# Side-chain swaps in a minibinder against an Oligoflexus acyl-CoA thioesterase

The target is an acyl-CoA thioesterase from Oligoflexus, or possibly one domain of it: MNLVFRLILLVLKKLWRVDPRQPLETSEVEFICLPHDCDFHGHLTNSRYASFCDLARIGAMFDQGSLTKLLREGCTPVITAQEAVHYKEIAPLQKFQVKSTILGWDERFWIFRHDFYQKGQLKASVLAKGIFVRRKKLIPFAKVLEIAGHQLTSPPLPAYAVEWNRQSDVLYQNIKRSGDY

The starting minibinder is: GKEELERQIYELLEQIREASKNDPYLDDAAFPVIYFTENAIENDELSEEMLRMVKAALKERLDMIRAAN

Structure prediction before any mutation:
């Protein structure tokens, strides 16, 4: 899949009509599963879910009025961990929607939830954790929110996200302790 | 060819910037379009077919912006 091409089309579609959202609101973007997004079984391939989550987060930032501000300041999200849970397959050549919600953040990490729907049915969920860099340096998430024009404190993470956040760090800590990192 | 399509796209992006500059919301919304498209061309990330599709989409949006002005 050419992610950059889809990104350009996404922001072009939004250029004409702004659908403003508050930062903690669930945002929605719509895509069509194309043949080259599919595996040999004829359904959306697992690797593509992460790519569509990337696009959905950019769409959310656009709807919140923050994308241009972050781009001008050179702020870029960097994914550190993700988990996808697949319930049912997404059929090709039909519309599907990605509903995205920021669950919370601490000094440096943000956590997003993405839910994939097709024909009103939940097909997959993704938890994504990341940081921001500004001009290739780590930037505290509170500073990112300030640049974006938002004055917010993190909501409490739901219990499942607290547990996932802890669990998602295990592999990294094992590798770091081994010195292979 | 591909270089001519890229040149035409740069011209459309400038026209979008000019058509958008006096509406603060439209100016703000146009920036990501320009930013991502220019970076994609600079990094040679679009095939000739994709460039044709981007050109058509830009022209459509430019026409919509001008009609609203």
């Amino acid at each position: 899949m050419n992610l950059v091409f889809r990104l350009i089309l996404l922001v072009l579609k939004k250029l004409w009509r702004v659908d403003p959202r508050q930062p903690l609101e669930t945002s929605e973007v719509e895509f069509i599963c194309l043949p080259h997004d599919c595996d040999f079984h004829g359904h959306l391939t697992n690797s593509r879910y992460a790519s569509f989550c990337d696009l959905a987060r950019i769409g959310a930032m656009f709807d919140q009025g923050s994308l241009t501000k972050l781009l001008r300041e050179g702020c870029t999200p960097v994914i550190t961990a993700q988990e996808a849970v697949h319930y049912k397959e997404i059929a090709p050549l039909q519309k599907f929607q990605v509903k995205s919600t920021i669950l919370g953040w601490d000094e440096r990490f943000w956590i997003f939830r993405h839910d994939f729907y097709q024909k009103g049915q939940l097909k997959a969920s993704v938890l994504a954790k990341g940081i921001f860099v500004r001009r290739k340096k780590l930037i505290p998430f509170a500073k990112v929110l300030e640049i974006a024009g938002h004055q917010l404190t993190s909501p409490p993470l739901p219990a499942y996200a607290v547990e996932w956040n802890r669990q998602s760090d295990v592999l990294y800590q094992n590798i770091k302790r081994s010195g292979d990192y | 060819g591909k270089e001519e399509l890229e040149r035409q796209i740069y011209e459309l992006l400038e026209q979008i910037r000019e058509a958008s500059k006096n509406d603060p919301y439209l100016d703000d919304a146009a920036f990501p379009v320009i930013y991502f498209t220019e970076n994609a061309i600079e990094n040679d990330e679009l095939s000739e077919e994709m460039l044709r599709m981007v050109k058509a989409a830009l022209k459509e949006r430019l026409d919509m912006i001008r009609a609203a002005n």

All structures and binding outcomes here are computed, not measured.

## Step 1

Following P32K/L58I/R61S, how does the binder compare with the starting design? It is predicted to bind far worse.

Binder P32 sits on helix 2, among the target's nonpolar V11, F62, L67 and L71. Lysine reaches target T68 for a hydrogen bond but gives up V11 and L71. On helix 3, I58 still touches target L12, while the short S61 loses arginine's hydrogen bond to that residue's backbone. A charge in a greasy patch is a plausible cost, though no swap is tested alone.

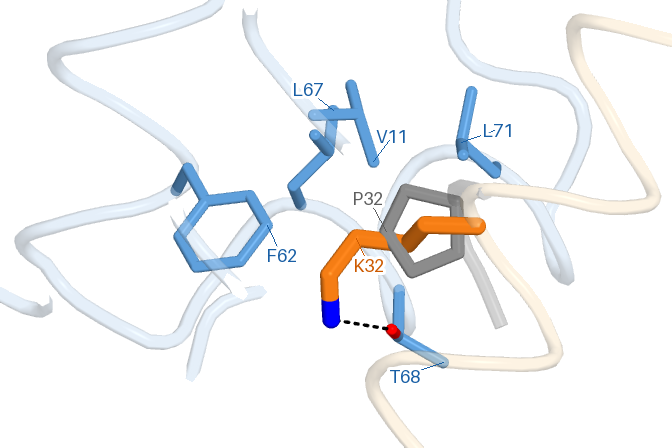
P32K near target V11, F62, L67, T68 and L71, with the old side chain gray, the new one orange and target residues blue. Throughout, dashed lines are the polar contacts of just the one model drawn; the description keeps to bonds found in a majority of the models.

## Step 2

Is D28F/A29G/V33N better, worse or a tie? Far worse, by prediction.

All three swaps lie on binder helix 2. F28 keeps the backbone hydrogen bond to target T68 and adds contact with K69. G29 loses target L15 and only grazes F62. N33 also loses L15, although it hydrogen-bonds to the target's L12 backbone. That bond probably compensates poorly for lost nonpolar contact, and glycine may also loosen the helix.

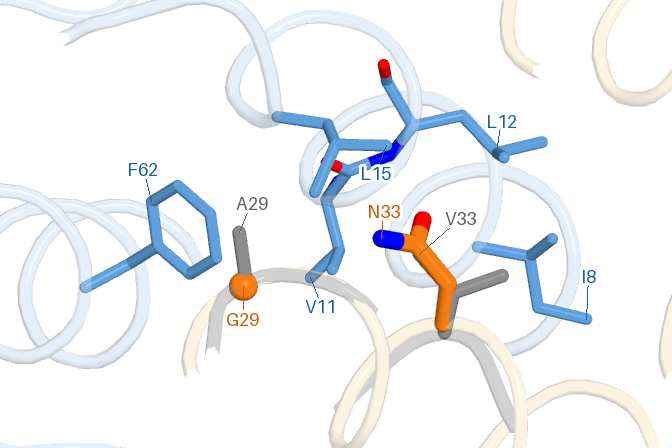
V33N and A29G with target I8, V11, L12, L15 and F62.

## Step 3

Where does A40K/E45K stand relative to the best design so far? It is modelled far behind.

Binder A40, on helix 2, just brushes target V4 and I8, and lysine there rests against V4. Loop residue 45 keeps its backbone hydrogen bond to target N2. These contacts do not explain the drop, though the added positive charge may suit this hydrophobic, lysine- and arginine-bearing stretch of the target poorly.

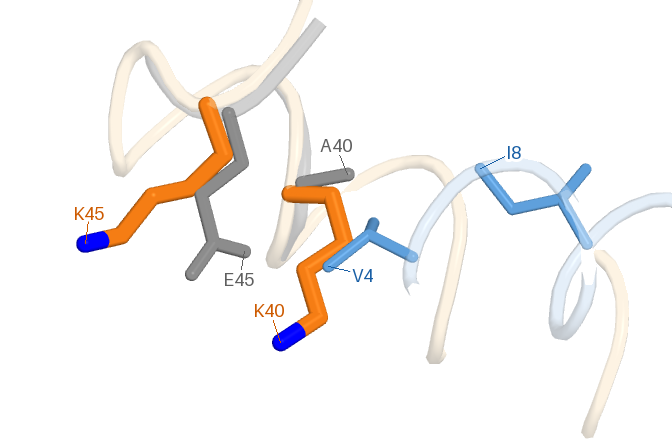
E45K and A40K with target V4 and I8.

## Step 4

How does binding shift, if at all, with A29G/F36A/A40V? The prediction shifts sharply downward.

No reliable bound arrangement emerges, so the new contacts are unknown. Beforehand, binder F36 spans target L7, V11 and L71, and A29 meets target L15 and F62. Trimming both presumably strips away much nonpolar surface, while valine may crowd position 40.

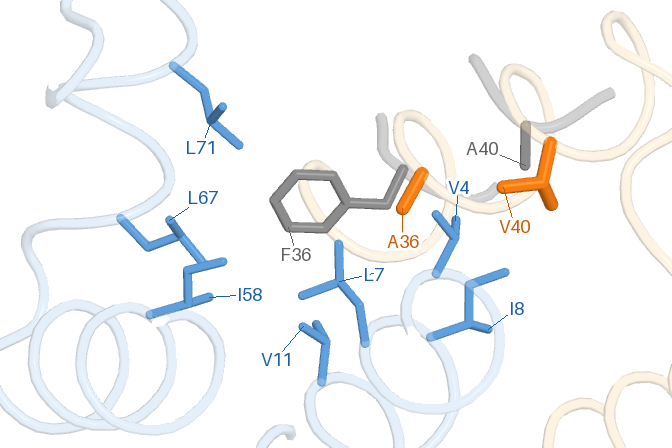
F36A and A40V with target V4, L7, I8, V11, I58, L67 and L71.

## Step 5

What is the expected outcome of M50E/A56E/M64V? Binding is probably about unchanged, and the starting design stays.

On binder helix 3, E50 keeps methionine's contact with target F5 and hydrogen-bonds to the N2 backbone. Position 56 has no lasting target contact before or after, and V64 meets target W16 as methionine did. Preserving the aromatic contacts may be why the set is tolerated.

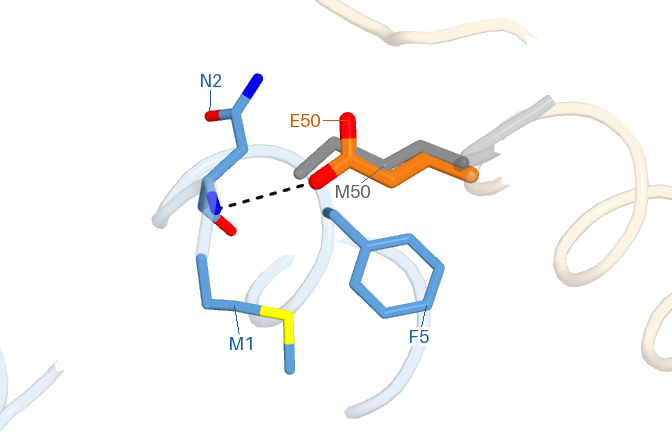
M50E with target M1, N2 and F5.

## Step 6

Does V33S/A40I lose affinity for the target? Yes, the predicted loss is large.

Binder V33 nestles among target V11, L12 and L15, but the smaller, polar serine retains only L12. I40 gains contact with target V4 and I8, while binder L46 loses I8. Together with step 2, this suggests that position 33 needs a nonpolar side chain, although bulk at 40 could contribute.

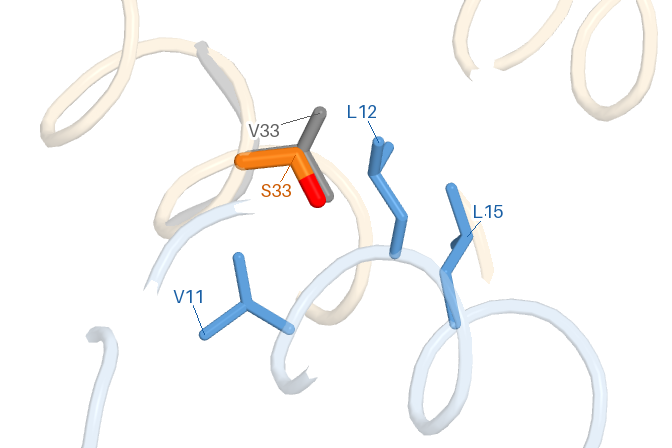
V33S with target V11, L12 and L15.

## Step 7

Following Y25H/Y35H/M53E, how does the binder compare with the best design so far? It is predicted to bind better, and all three swaps are carried forward.

On binder helix 2, neither residue at 25 holds a steady target contact, and H35 lies against target L71 as tyrosine did. On helix 3, E53 retains target F5. Binder A29 loses target L15. The contacts leave the gain unexplained, and no single swap can claim it.

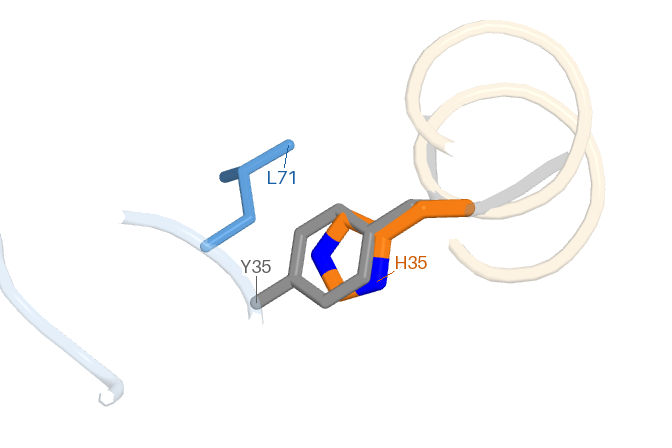
Y35H beside target L71.

## Step 8

Is F36Y/M50E/M64V better, worse or a tie? The prediction is worse.

Binder Y36 keeps target L7, V11 and L71, E50 keeps F5 but not N2, and V64 keeps W16. Since M50E and M64V were tolerated in step 5, albeit in an earlier design, suspicion falls on F36Y. Its hydroxyl may be costly to bury among aliphatic side chains.

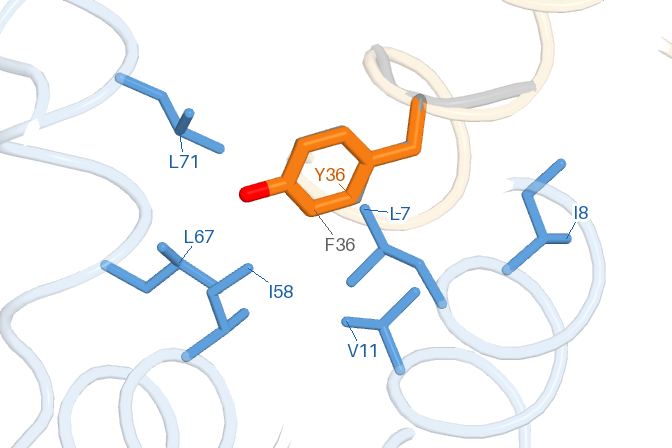
F36Y with target L7, I8, V11, I58, L67 and L71.

## Step 9

Where does P32V/F36Y/M50E stand relative to the best design so far? Far behind, according to the prediction.

Binder V32 keeps target F62 and L67 and exchanges L71 for V11. Y36 retains phenylalanine's partners, and E50 hydrogen-bonds to target N2. Elsewhere, binder F31 loses target L71 and binder R61 loses its nonpolar contact with L12. Changing both 32 and 36, neighbours on one helix face, may disturb their shared fit.

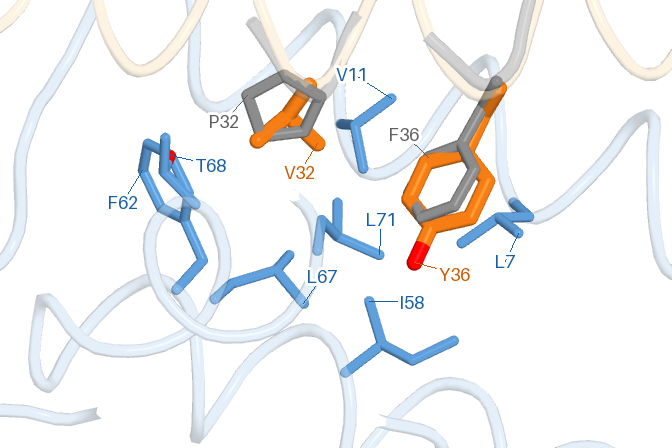
F36Y and P32V with target L7, V11, I58, F62, L67, T68 and L71.

## Step 10

How does binding shift, if at all, with F31Y/M50D? It is predicted to shift downward.

Binder Y31, on helix 2, touches target T68, L71 and R72 just as phenylalanine does. D50 keeps target F5 but loses N2. Aspartate is short, charged and a weak helix former, so it may be a poor substitute beside an aromatic ring, but the two effects are not separated.

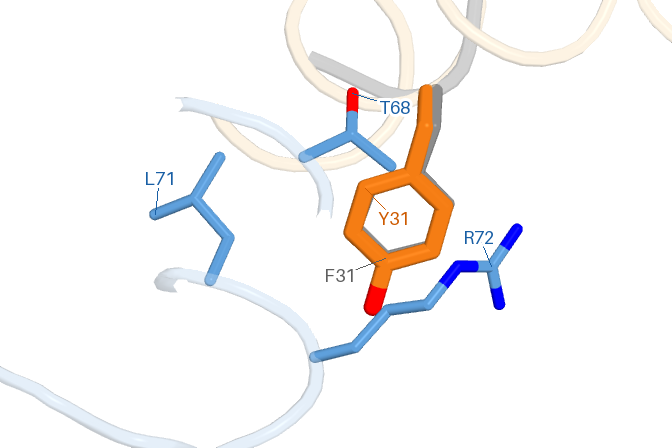
F31Y with target T68, L71 and R72.

## Step 11

What is the expected outcome of F31H/M50I/A57I? Binding is probably much diminished.

Binder H31 keeps target T68, L71 and R72, but offers a smaller, more polar ring. I50 retains target F5 and loses N2. On helix 3, I57 presses against target L12, which alanine only skimmed, while binder R61 loses its nonpolar contact there. Extra bulk at 57 may be displacing its neighbours.

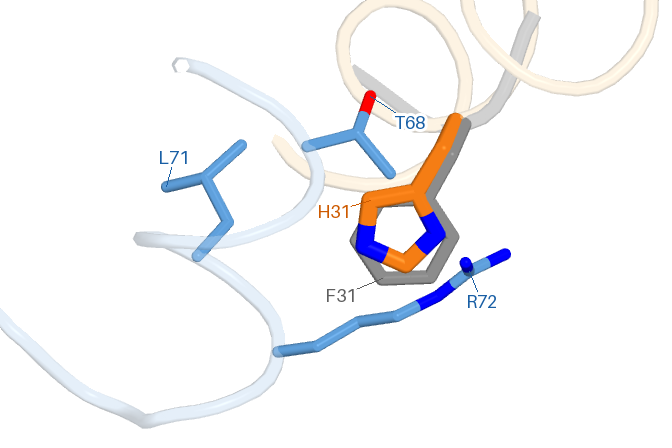
F31H with target T68, L71 and R72.

## Step 12

Does F31Y/R61M lose affinity for the target? No, predicted affinity is roughly preserved, and neither swap is kept.

Binder Y31 again holds the same partners. M61 stays against target L12 but gives up arginine's hydrogen bond to its backbone and the contact with W16. The binder repositions, with its D27 forming a salt bridge to target R72 and its P32 leaving F62. Gains and losses may cancel.

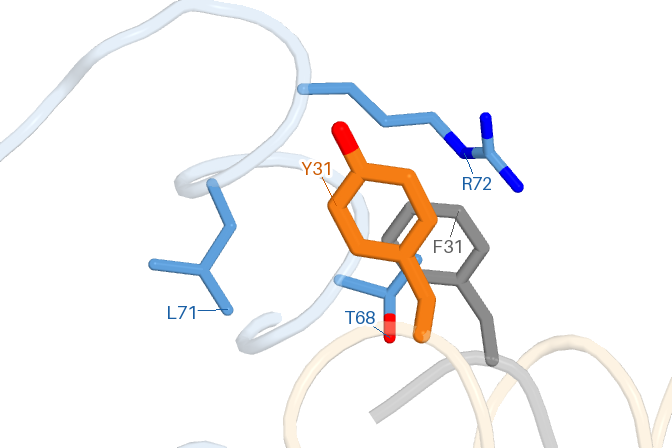
F31Y beside target T68, L71 and R72.

## Step 13

Following P32L/A40Y, how does the binder compare with the best design so far? It is predicted to bind far worse.

The complex cannot be placed with confidence, leaving no new contacts to inspect. Binder P32 had fitted against target F62, L67 and L71, with A40 close to V4 and I8. Both replacements are larger and may hold helix 2 away from the target.

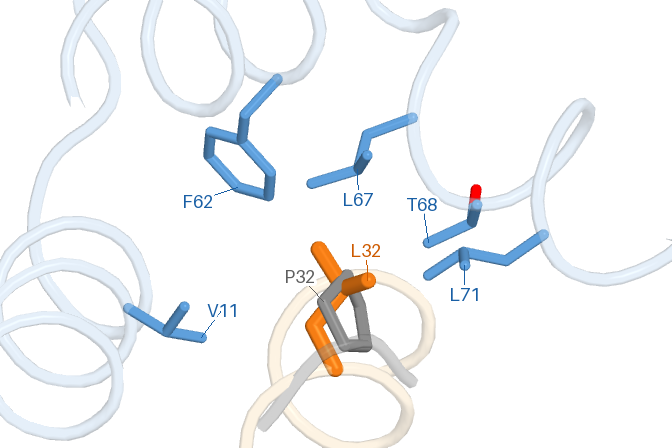
P32L with target V11, F62, L67, T68 and L71.

## Step 14

Is P32V/R61M better, worse or a tie? Better in the prediction, so both swaps join the best design so far.

Binder V32 keeps target F62 and L67 and trades L71 for L7. M61 lies against target L12 and L15, without arginine's hydrogen bond. The binder settles into a different position, where its H25 hydrogen-bonds to the target's K14 backbone and touches V18 and F62. Some contacts go, including binder F36 with target V11.

Neither swap brought a gain with its partners in steps 9 and 12. These nonpolar side chains may work together in the new position, or those partners may have masked a benefit.

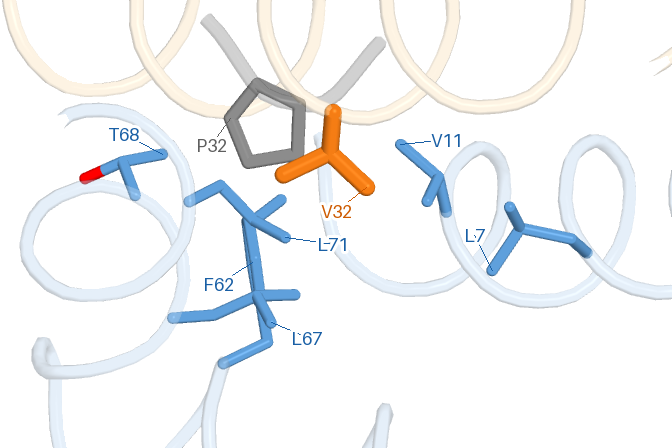
P32V with target L7, V11, F62, L67, T68 and L71.

## Step 15

Where does H25F/A29F stand relative to the best design so far? It is predicted to fall far behind.

Binder F25 keeps target V18 but loses F62, and its ring cannot make histidine's hydrogen bond to the K14 backbone. F29 extends from target F62 to V11, K14 and L15, while binder D28 loses its hydrogen bond to T68. The added surface apparently fails to make up for lost polar bonds or crowding.

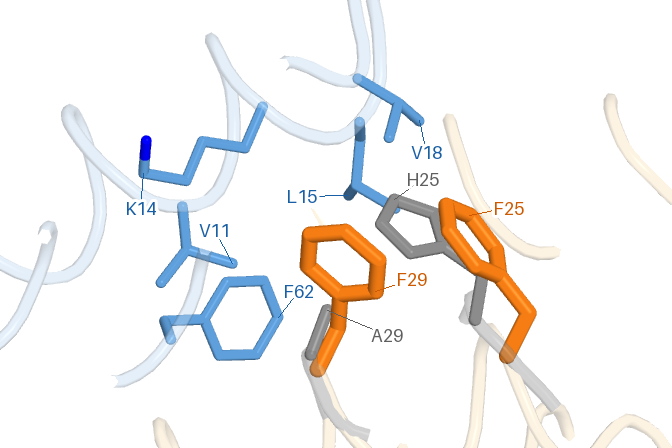
A29F and H25F with target V11, K14, L15, V18 and F62.

## Step 16

How does binding shift, if at all, with A40V/E60F? The computed shift is steeply downward.

Binder V40 makes firmer contact with target V4, and F60, on helix 3, touches target L12 as glutamate did. Meanwhile, binder H25 loses target K14, V18 and F62. That distant loss suggests the added bulk nudges the binder out of its fit.

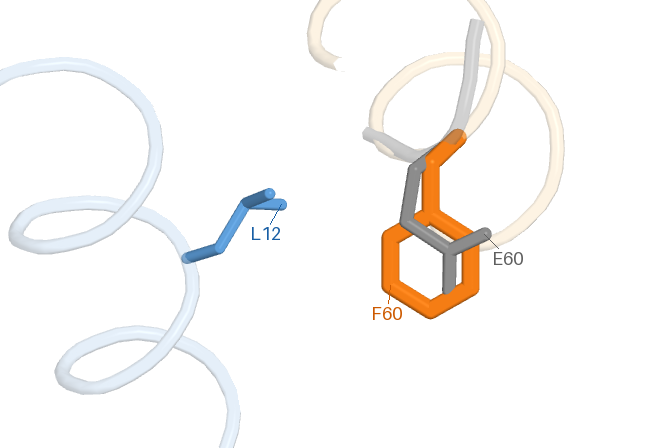
E60F beside target L12.

## Step 17

What is the expected outcome of F36L/A57L? Binding is probably greatly weakened.

Binder F36 now bridges target L7, I58 and L71, whereas leucine reaches only L7. L57 adds target L9 and L12 to alanine's F5 and I8. Binder D27 and D28 lose their bonds to target R72 and T68. A shorter reach at 36 and more bulk at 57 may together tilt the binder.

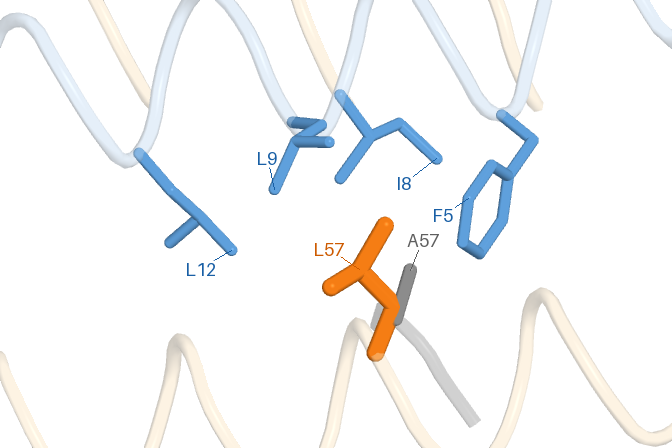
A57L with target F5, I8, L9 and L12.

## What the target wants

The best design overall comes from step 14 and carries Y25H/P32V/Y35H/M53E/R61M. It is predicted to bind far better than the start, with a confidently modelled interface.

Its sequence is: GKEELERQIYELLEQIREASKNDPHLDDAAFVVIHFTENAIENDELSEEMLREVKAALKEMLDMIRAAN

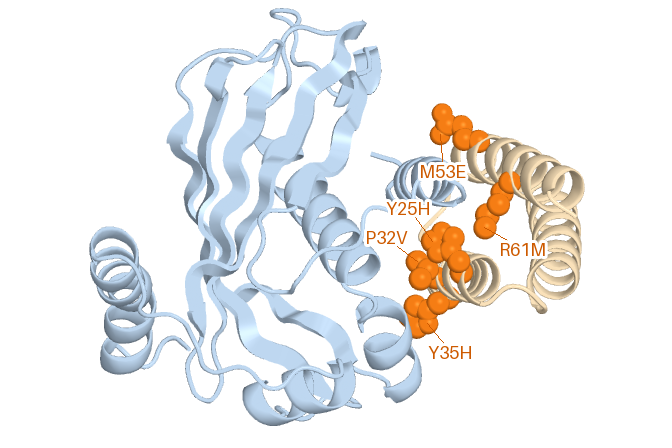
The final complex, with the target pale blue, the binder pale orange and side chains that differ from the start as orange spheres.

The predictions favor a closely fitted, largely nonpolar face on binder helices 2 and 3. Because swaps always came in groups, each preference is an inference.

On binder helix 2, they favor phenylalanine at 36 to span target L7, I58 and L71, and compact nonpolar residues at 32 and 33, facing L7, F62 and L67 and facing I8 and V11, respectively. Position 31 suits an aromatic ring against target T68, L71 and R72, with binder H35 also beside L71. Polar links come from binder H25, D27 and D28 to the target's K14 backbone, R72 and T68.

On binder helix 3, methionine at 61 against target L12 and L15 is favored in combination with V32. Binder V54, A57 and L58 cover target V4, F5 and I8, and binder E53 hydrogen-bonds to N2. Positions 50 and 64 appear more forgiving.

The predictions discourage enlarging the binder's alanines at 29, 40 and 57, or using glycine at 29, lysine or leucine at 32, a polar residue at 33, or tyrosine or a smaller side chain at 36. Extra contact at one position is repeatedly outweighed in the predictions when the fit elsewhere suffers.